Engineer: The site on this Rho termination factor-like N-terminal domain-containing protein from Actinomycetota is a mostly helical surface where alanines, a valine and a tyrosine lie among glutamates and arginines. How does a binder cover the nonpolar parts while accommodating the charges around them?

The target sequence is: MPKTDEKGAPVKSELPDTIKRSSAKAQRTFAEAHDAALREYGSEQRAHRVAYSALKHSYEKVGDHWETKSQRGPSDSRDESGGPNPSGTSAGGVDANASKSHLMDVARRLEIRGRSRMRKAELVDAIEDANRRATRKARKTS

The starting 66-residue minibinder is: SDDERDDRFLALVKVFVKLVGKIRKSGLSKEEQAIQLKRLMNSMKDYFAEFGMSPDDMKEIVGDDD

Co-folded model of the target and the binder:
């Protein structure tokens, strides 16, 4: 299903709920990438994948919505994982390349307990879990 | 500005997706399509690298392995 109208603006009723709760720029990123891929690939499954890949480049999932990735942590991405630089944002939308400091700030905002004792990889997993819970909770309140 | 950067990134993604689709619809054999897709990715990897995207991220956008 197309995610942009004839004028190229996002069709909000066609957006996933987490994207609807996000900024206009996040909505546009998702919708435009989706429809470009749908037009060229002819596959909803591939269009969906392209849309999230484009979104995850600039945005990270925090709770039940997407926010612009931090601009202040990326210098740490080359050696922060304790090995080769891990590929980008996780399937759940967590920015695994972000600094541990940034992931700690996200974890604090999500009220994740025990966050001060977690390694970077543990923070990523915990944030993914908290995001899933927040997304399920947001759906129940509608 | 951040808006201009986002617009340039979206334009880059749209061009890349269009060129991938053109190769897929070309009538070339699967072997030749793979060669042309590799050439396309190599030709555009520096553009995507300016936006912090790796070749693995580009493979996600290509979607050919499905």
């Amino acid at each position: 299903m197309p995610k942009t109208d004839e004028k190229g603006a996002p069709v909000k009723s066609e957006l996933p709920d987490t994207i609807k709760r996000s900024s206009a720029k996040a909505q546009r990123t998702f919708a435009e990438a989706h429809d470009a891929a749908l037009r060229e690939y002819g596959s909803e499954q591939r269009a969906h994948r392209v849309a999230y890949s484009a979104l995850k480049h600039s945005y990270e999932k925090v709770g039940d919505h997407w926010e612009t990735k931090s601009q202040r942590g990326p210098s740490d991405s080359r050696d922060e994982s304790g090995g080769p630089n891990p590929s980008g944002t996780s399937a759940g939308g967590v920015d695994a390349n972000a600094s541990k400091s940034h992931l700690m700030d996200v974890a604090r905002r999500l009220e994740i307990r025990g966050r001060s004792r977690m390694r970077k990889a543990e923070l990523v997993d915990a944030i993914e879990d908290a995001n899933r819970r927040a997304t399920r909770k947001a759906r129940k309140t509608s | 500005s951040d808006d201009e950067r986002d617009d340039r990134f979206l334009a880059l993604v749209k061009v890349f997706v269009k060129l991938v689709g053109k190769i897929r619809k070309s009538g070339l054999s699967k072997e030749e399509q793979a060669i042309q897709l590799k050439r396309l990715m190599n030709s555009m990897k520096d553009y995507f690298a300016e936006f912090g995207m790796s070749p693995d991220d580009m493979k996600e956008i290509v979607g050919d392995d499905d």

Analyst: Each round addresses that by comparing a variant with the parent sequence, meaning the best design so far. All structures and binding changes here are computed predictions, not laboratory measurements.

Engineer: True or false: mutating binder Lys18 to Arg costs some binding.

Analyst: False; binding is predicted to hold, and the parent stays. Either side chain rests against target Glu40 from the binder's first helix. Both are long and positively charged, so they probably do the same job.

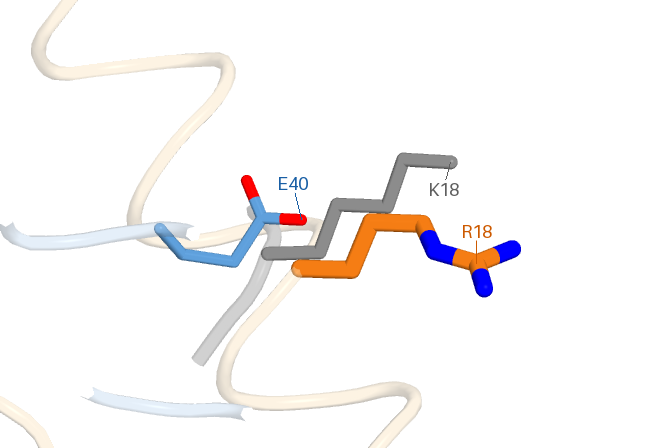
Binder Lys18 to Arg beside target Glu40, with the old side chain gray, the new one orange and target residues blue. The close-ups each come from a single predicted structure, whose polar contacts are dashed; the text goes by what most predictions agree on, which may be fewer bonds.

Engineer: Following Val17 to Trp and Val62 to Phe, how does the binder compare with its parent?

Analyst: It is predicted to bind worse, so both are dropped. Binder Val17 nestles against target Ala37, Glu40 and Tyr41, while Val62, in a loop, only grazes Tyr41. The variant has no reliable placement on the target. Crowding is plausible, but either large ring could be responsible.

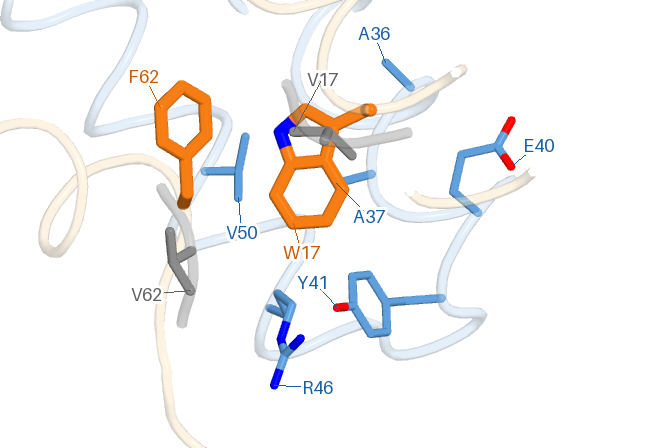
Binder Val17 to Trp and Val62 to Phe, with target Ala37, Glu40, Tyr41 and Arg46.

Engineer: Is it true that Gly21 to Tyr leaves binding unaffected?

Analyst: No, predicted binding drops sharply, and glycine stays. Binder Gly21, in the first helix, just brushes target Glu40 and Tyr41, and the tyrosine variant cannot be positioned with confidence. Having no side chain may be what lets the helix approach so closely.

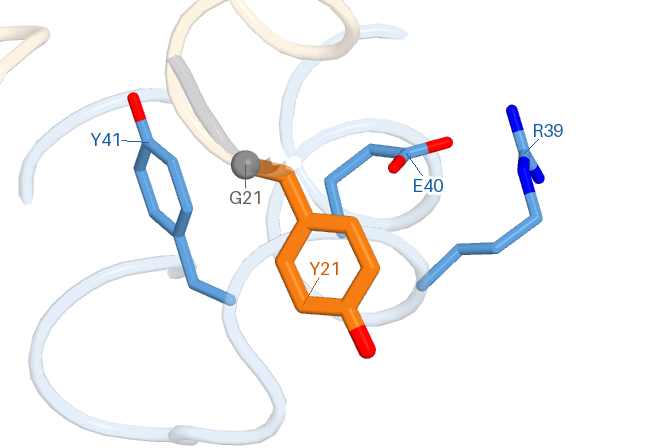
Binder Gly21 to Tyr, laid onto the parent's pose, with target Arg39, Glu40 and Tyr41.

Engineer: What happens to binding with Asp7 to Arg plus Arg24 to Phe?

Analyst: It likely stays put, and neither is kept. Binder position 7 gives up its salt bridge with target Arg28. Phe24 lies against target Tyr41 and removes a positive charge near target Arg46, and binder Phe51 gains packing with target His57. These effects may cancel, or each may be small.

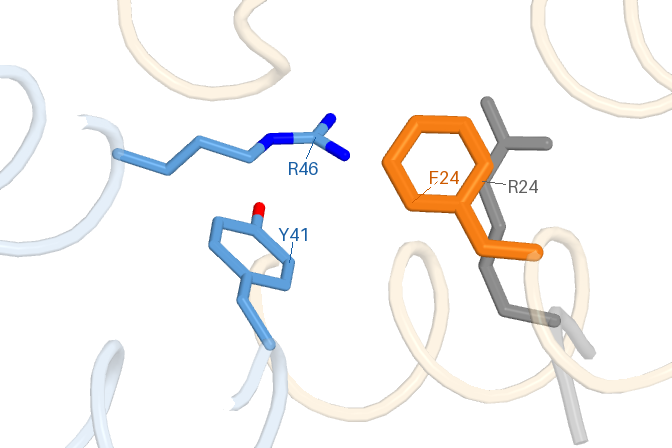
Binder Arg24 to Phe, with target Tyr41 and Arg46.

Engineer: Is Lys25 to Pro, together with Asp66 to Asn, bad news for binding?

Analyst: No, the prediction is neutral, and the parent stands. Binder Lys25 forms a salt bridge and a hydrogen bond with target Glu40, both of which proline loses. The binder's terminal residue loses a faint touch on target Arg46, whose backbone hydrogen bonding now involves binder Val62. The lysine's bonds seem dispensable in this combination.

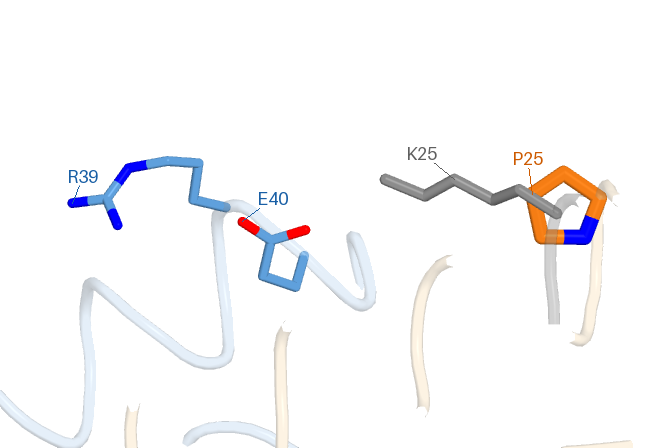
Binder Lys25 to Pro, with target Arg39 and Glu40.

Engineer: True or false: Asp57 to Glu costs the binder some binding.

Analyst: False; it is predicted to gain binding, and this becomes the parent sequence. The contacts do not explain why. Neither residue, in the binder's third helix, touches the target steadily, and binder Lys14 even loses its packing with target Ala36. Glutamate generally suits helices better than aspartate, so an indirect effect is possible.

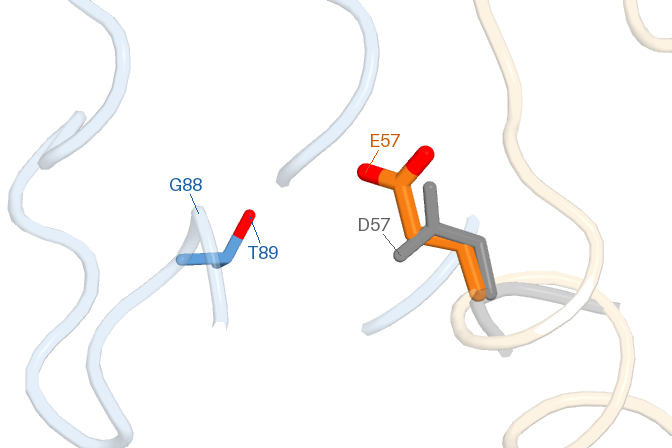
Binder Asp57 to Glu, with target Gly88 and Thr89.

Engineer: Following Phe51 to Leu and Glu57 back to Asp, how does the binder compare?

Analyst: It is predicted to bind comparably, so the parent keeps Phe51 and Glu57. In the binder's second helix, Leu51 preserves a backbone hydrogen bond with target His57. The restored aspartate hydrogen bonds to target Ser87, and binder Lys14 regains target Ala36. Glutamate's advantage may therefore depend on context.

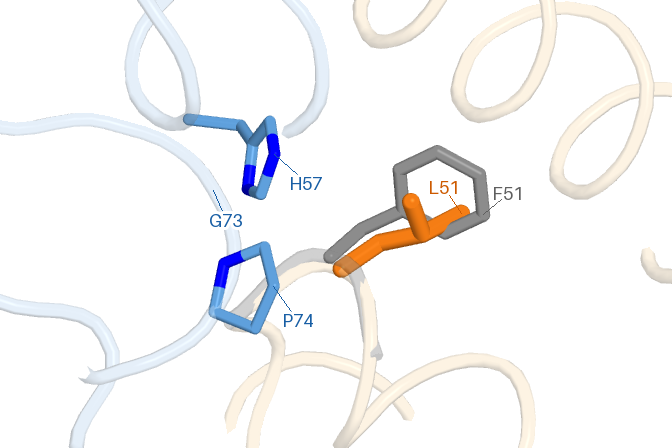
Binder Phe51 to Leu, with target His57, Gly73 and Pro74.

Engineer: Is it true that Ile61 to Phe leaves binding unaffected?

Analyst: No, modelled binding rises, and Phe61 is carried forward. This residue in the binder's third helix keeps its backbone hydrogen bond with target Tyr41, while its packing shifts from target Val50 to Ser53 and Ala54. Those small side chains plausibly leave room for a flat ring to cover surface that isoleucine misses.

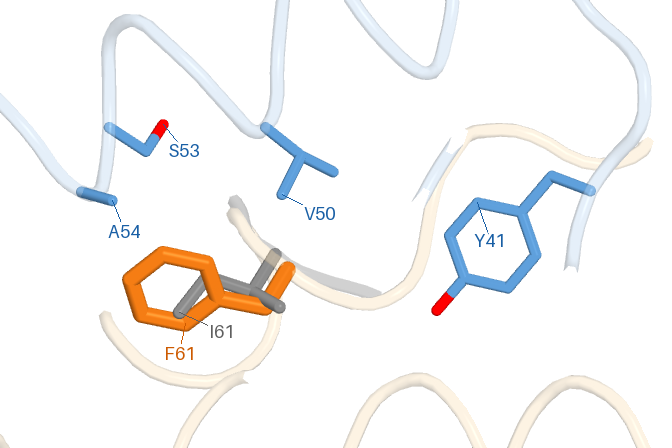
Binder Ile61 to Phe, with target Tyr41, Val50, Ser53 and Ala54.

Engineer: What happens to binding in the variant with Phe9 to His and Gly63 to Pro?

Analyst: It likely goes up, and both enter the parent sequence. His9, in the binder's first helix, sits against target His57 as phenylalanine does. In the binder's tail loop, Gly63 only skims target Tyr41 and Arg46, whereas proline packs against both and may stiffen the loop. Binder Arg24 also gains Tyr41, while binder Met53 leaves His57. The credit belongs to the pair.

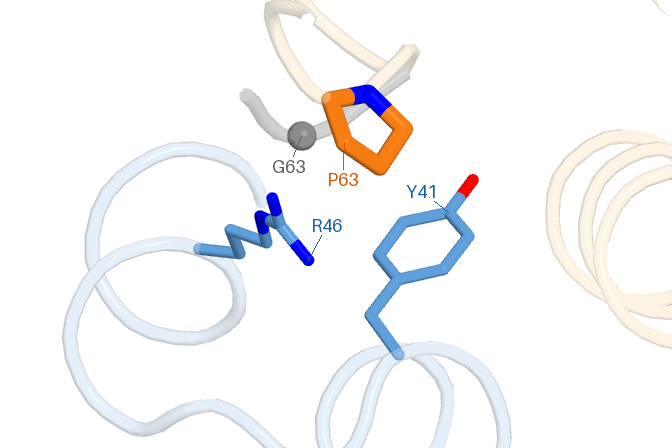
Binder Gly63 to Pro, with target Tyr41 and Arg46.

Engineer: Is Lys14 to Glu with Val17 to Ile bad news for binding?

Analyst: Yes, predicted binding suffers, and both are discarded. Binder Lys14 pairs with target Glu32 and lies across Ala36; glutamate puts two negative charges together instead. Ile17 keeps target Glu40 and Tyr41 but trades Ala37 for Ala36. Among other shifts, binder Asp2 loses target Arg72. Repulsion is a reasonable suspect, though isoleucine's extra bulk may contribute.

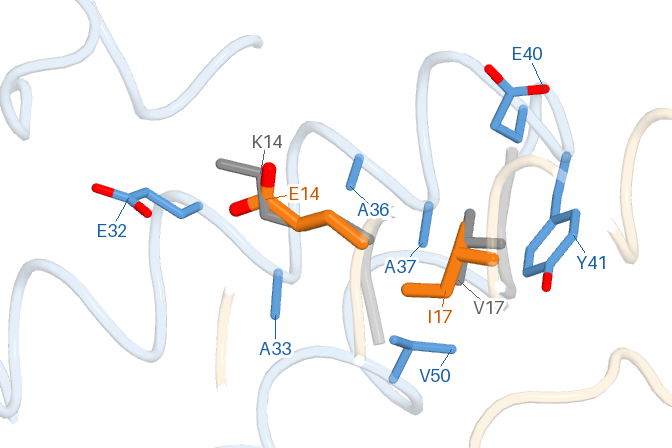
Binder Lys14 to Glu and Val17 to Ile, with target Glu32, Ala36, Ala37, Glu40 and Tyr41.

Engineer: True or false: Phe51 to Val weakens binding.

Analyst: False; expected binding is retained, and the parent is unchanged. Binder Phe51 now has only glancing contact with target His57 and Gly73, and valine makes a backbone hydrogen bond with His57. Together with the leucine variant, this suggests the ring is optional.

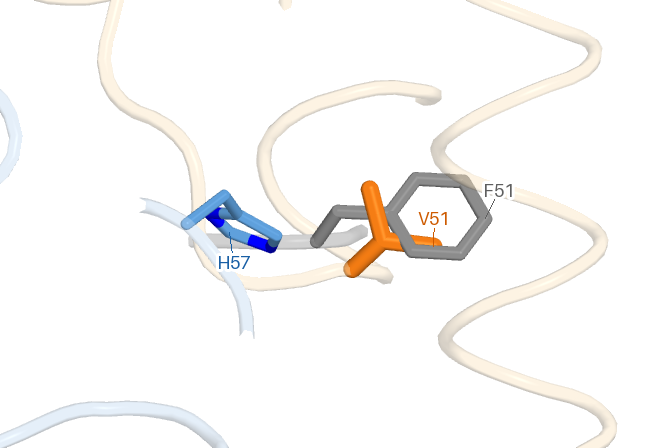
Binder Phe51 to Val, with target His57.

Engineer: Following Pro63 to Met, how does the binder compare with its parent?

Analyst: It is predicted to bind far worse, so proline remains. Methionine makes a backbone hydrogen bond with target Arg46 but loses proline's packing on Arg46 and Tyr41. Binder Arg24 comes off Tyr41 too. A compact, rigid ring seems to fit this spot, where a long, flexible chain may be hard to accommodate.

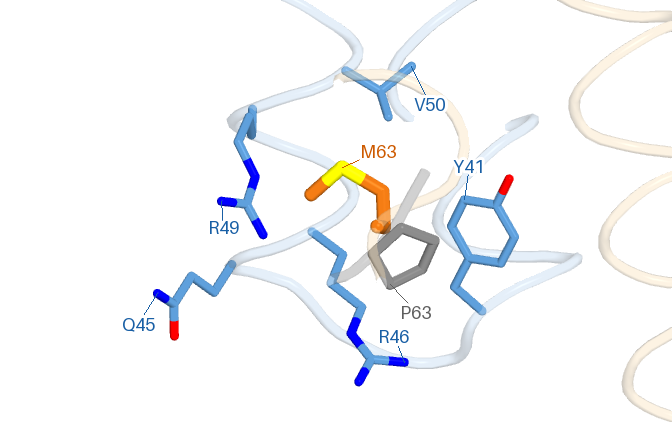
Binder Pro63 to Met, with target Tyr41, Arg46, Arg49 and Val50.

Engineer: Is it true that Leu10 to Phe plus Asp64 to Glu leaves binding unaffected?

Analyst: No, computed binding falls steeply, and neither is adopted. Binder Phe10 meets target Glu32 and Ala33 just as leucine does, but Glu64 trades the tail's salt bridge with target Arg49 for a backbone hydrogen bond with Arg46. Binder Asp6 also loses its hydrogen bond to target Ser58. The ring may displace the first helix, or the longer acid may misplace its charge; this round cannot separate them.

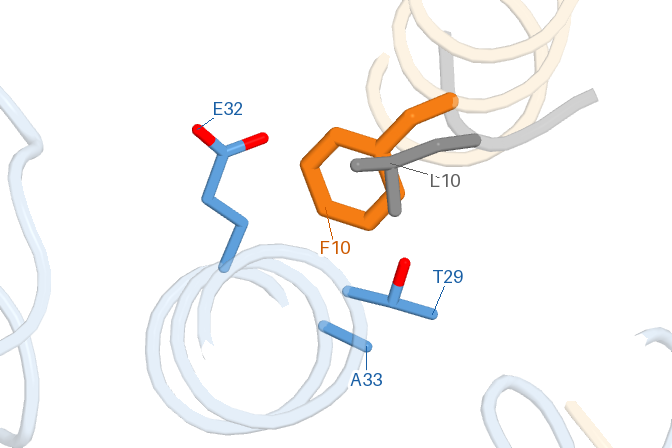
Binder Leu10 to Phe, with target Thr29, Glu32 and Ala33.

Engineer: What happens to binding with Val17 to Tyr?

Analyst: It likely goes down a long way, so valine stays. Its fit against target Ala37, Glu40 and Tyr41 gives way to a complex with no dependable arrangement. This time the mutation stands alone, and it suggests limited room, consistent with the losses in the tryptophan and isoleucine variants.

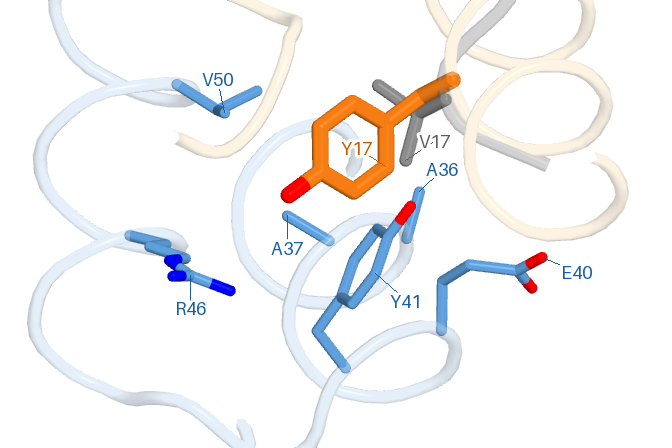
Binder Val17 to Tyr, with target Ala36, Ala37, Glu40 and Tyr41.

Engineer: Is Asp6 to Asn bad news for binding?

Analyst: No, it is predicted to be neutral, and the parent stands. Near the start of the binder's first helix, asparagine keeps the hydrogen bond to target Ser58. Both this residue and binder Asp2 lose their salt bridges with target Arg72, while binder Lys59 gains a backbone hydrogen bond with target Arg49. Those exposed charge pairs may contribute little.

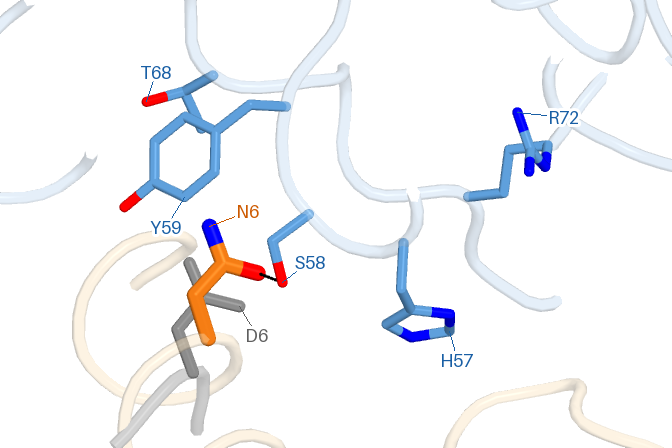
Binder Asp6 to Asn, with target His57, Ser58 and Arg72.

Engineer: True or false: Asp7 to Asn costs some binding.

Analyst: False; modelled binding holds, and aspartate stays. In this parent, binder Asp7 pairs with target Lys25. Asparagine hydrogen bonds to target Arg28 instead, and binder Asp6 takes over the lysine, which may compensate.

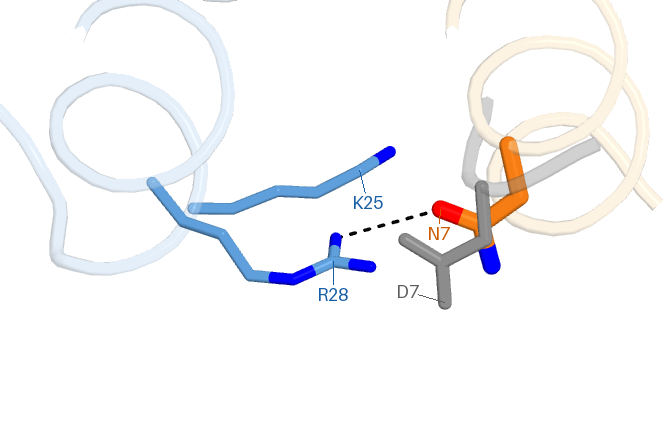
Binder Asp7 to Asn, with target Lys25 and Arg28.

Engineer: Following Asp7 to Glu and Ala11 to Glu, how does the binder compare?

Analyst: It is predicted to bind comparably, so neither is kept. The acid at binder position 7 switches from target Lys25 to Arg28. Binder Ala11 has no lasting contact, and its replacement brings a negative charge near target Glu32. Unlike Glu14, it sacrifices no salt bridge, which may help explain the tolerance.

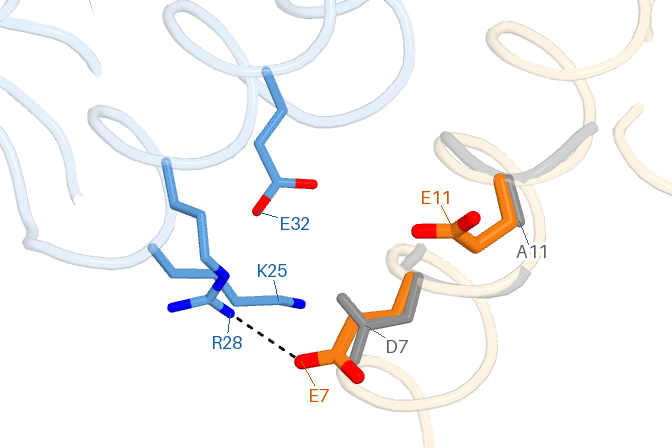
Binder Asp7 to Glu and Ala11 to Glu, with target Lys25, Arg28 and Glu32.

Engineer: Is it true that His9 to Arg leaves binding unaffected?

Analyst: Yes, essentially unaffected in the prediction, and histidine stays. Arginine still rests on target His57 and adds hydrogen bonds to its backbone and to target Ser58, while binder Asp2 loses its salt bridge with target Arg72. The new bonds may merely replace bonds to water.

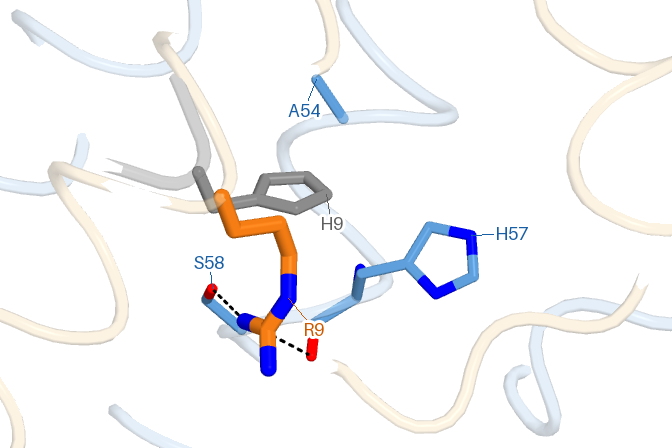
Binder His9 to Arg, with target Ala54, His57 and Ser58.

Engineer: Which design comes out best overall?

Analyst: The one carrying Phe9 to His, Asp57 to Glu, Ile61 to Phe and Gly63 to Pro. It is predicted to bind far better than the starting design, with a confidently modelled interface.

Its sequence is: SDDERDDRHLALVKVFVKLVGKIRKSGLSKEEQAIQLKRLMNSMKDYFAEFGMSPDEMKEFVPDDD

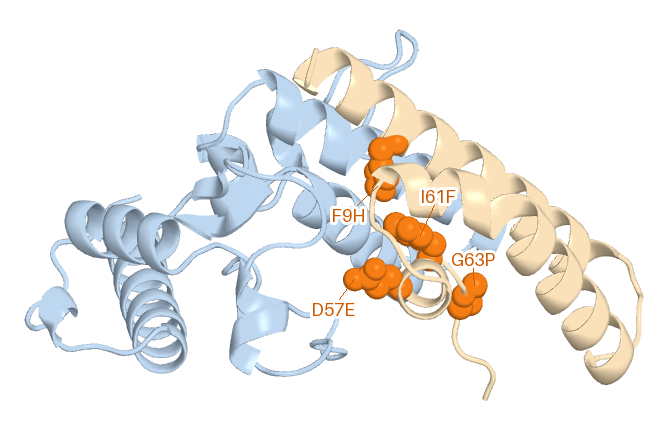
The whole final complex, with the target pale blue, the binder pale orange and side chains that differ from the start as orange spheres.

Engineer: So what does this target want from a binder?

Analyst: The predictions favor a close fit around target Tyr41. On the binder, that means a compact valine at 17, glycine at 21 and proline at 63, with Phe61 covering target Ser53 and Ala54. They also favor keeping binder Leu10 against target Ala33, Lys14 opposite target Glu32 and Asp64 opposite target Arg49, although each of these is tested only in a double mutation. Binder Glu57 is favored for unclear reasons.

Binder positions 6, 7, 9, 18 and 51 look more forgiving, and extra hydrogen bonds there bring no clear predicted gain. The changes to avoid are aromatic bulk at binder positions 17 and 21, a long flexible side chain at 63 and, less certainly, a negative charge at 14.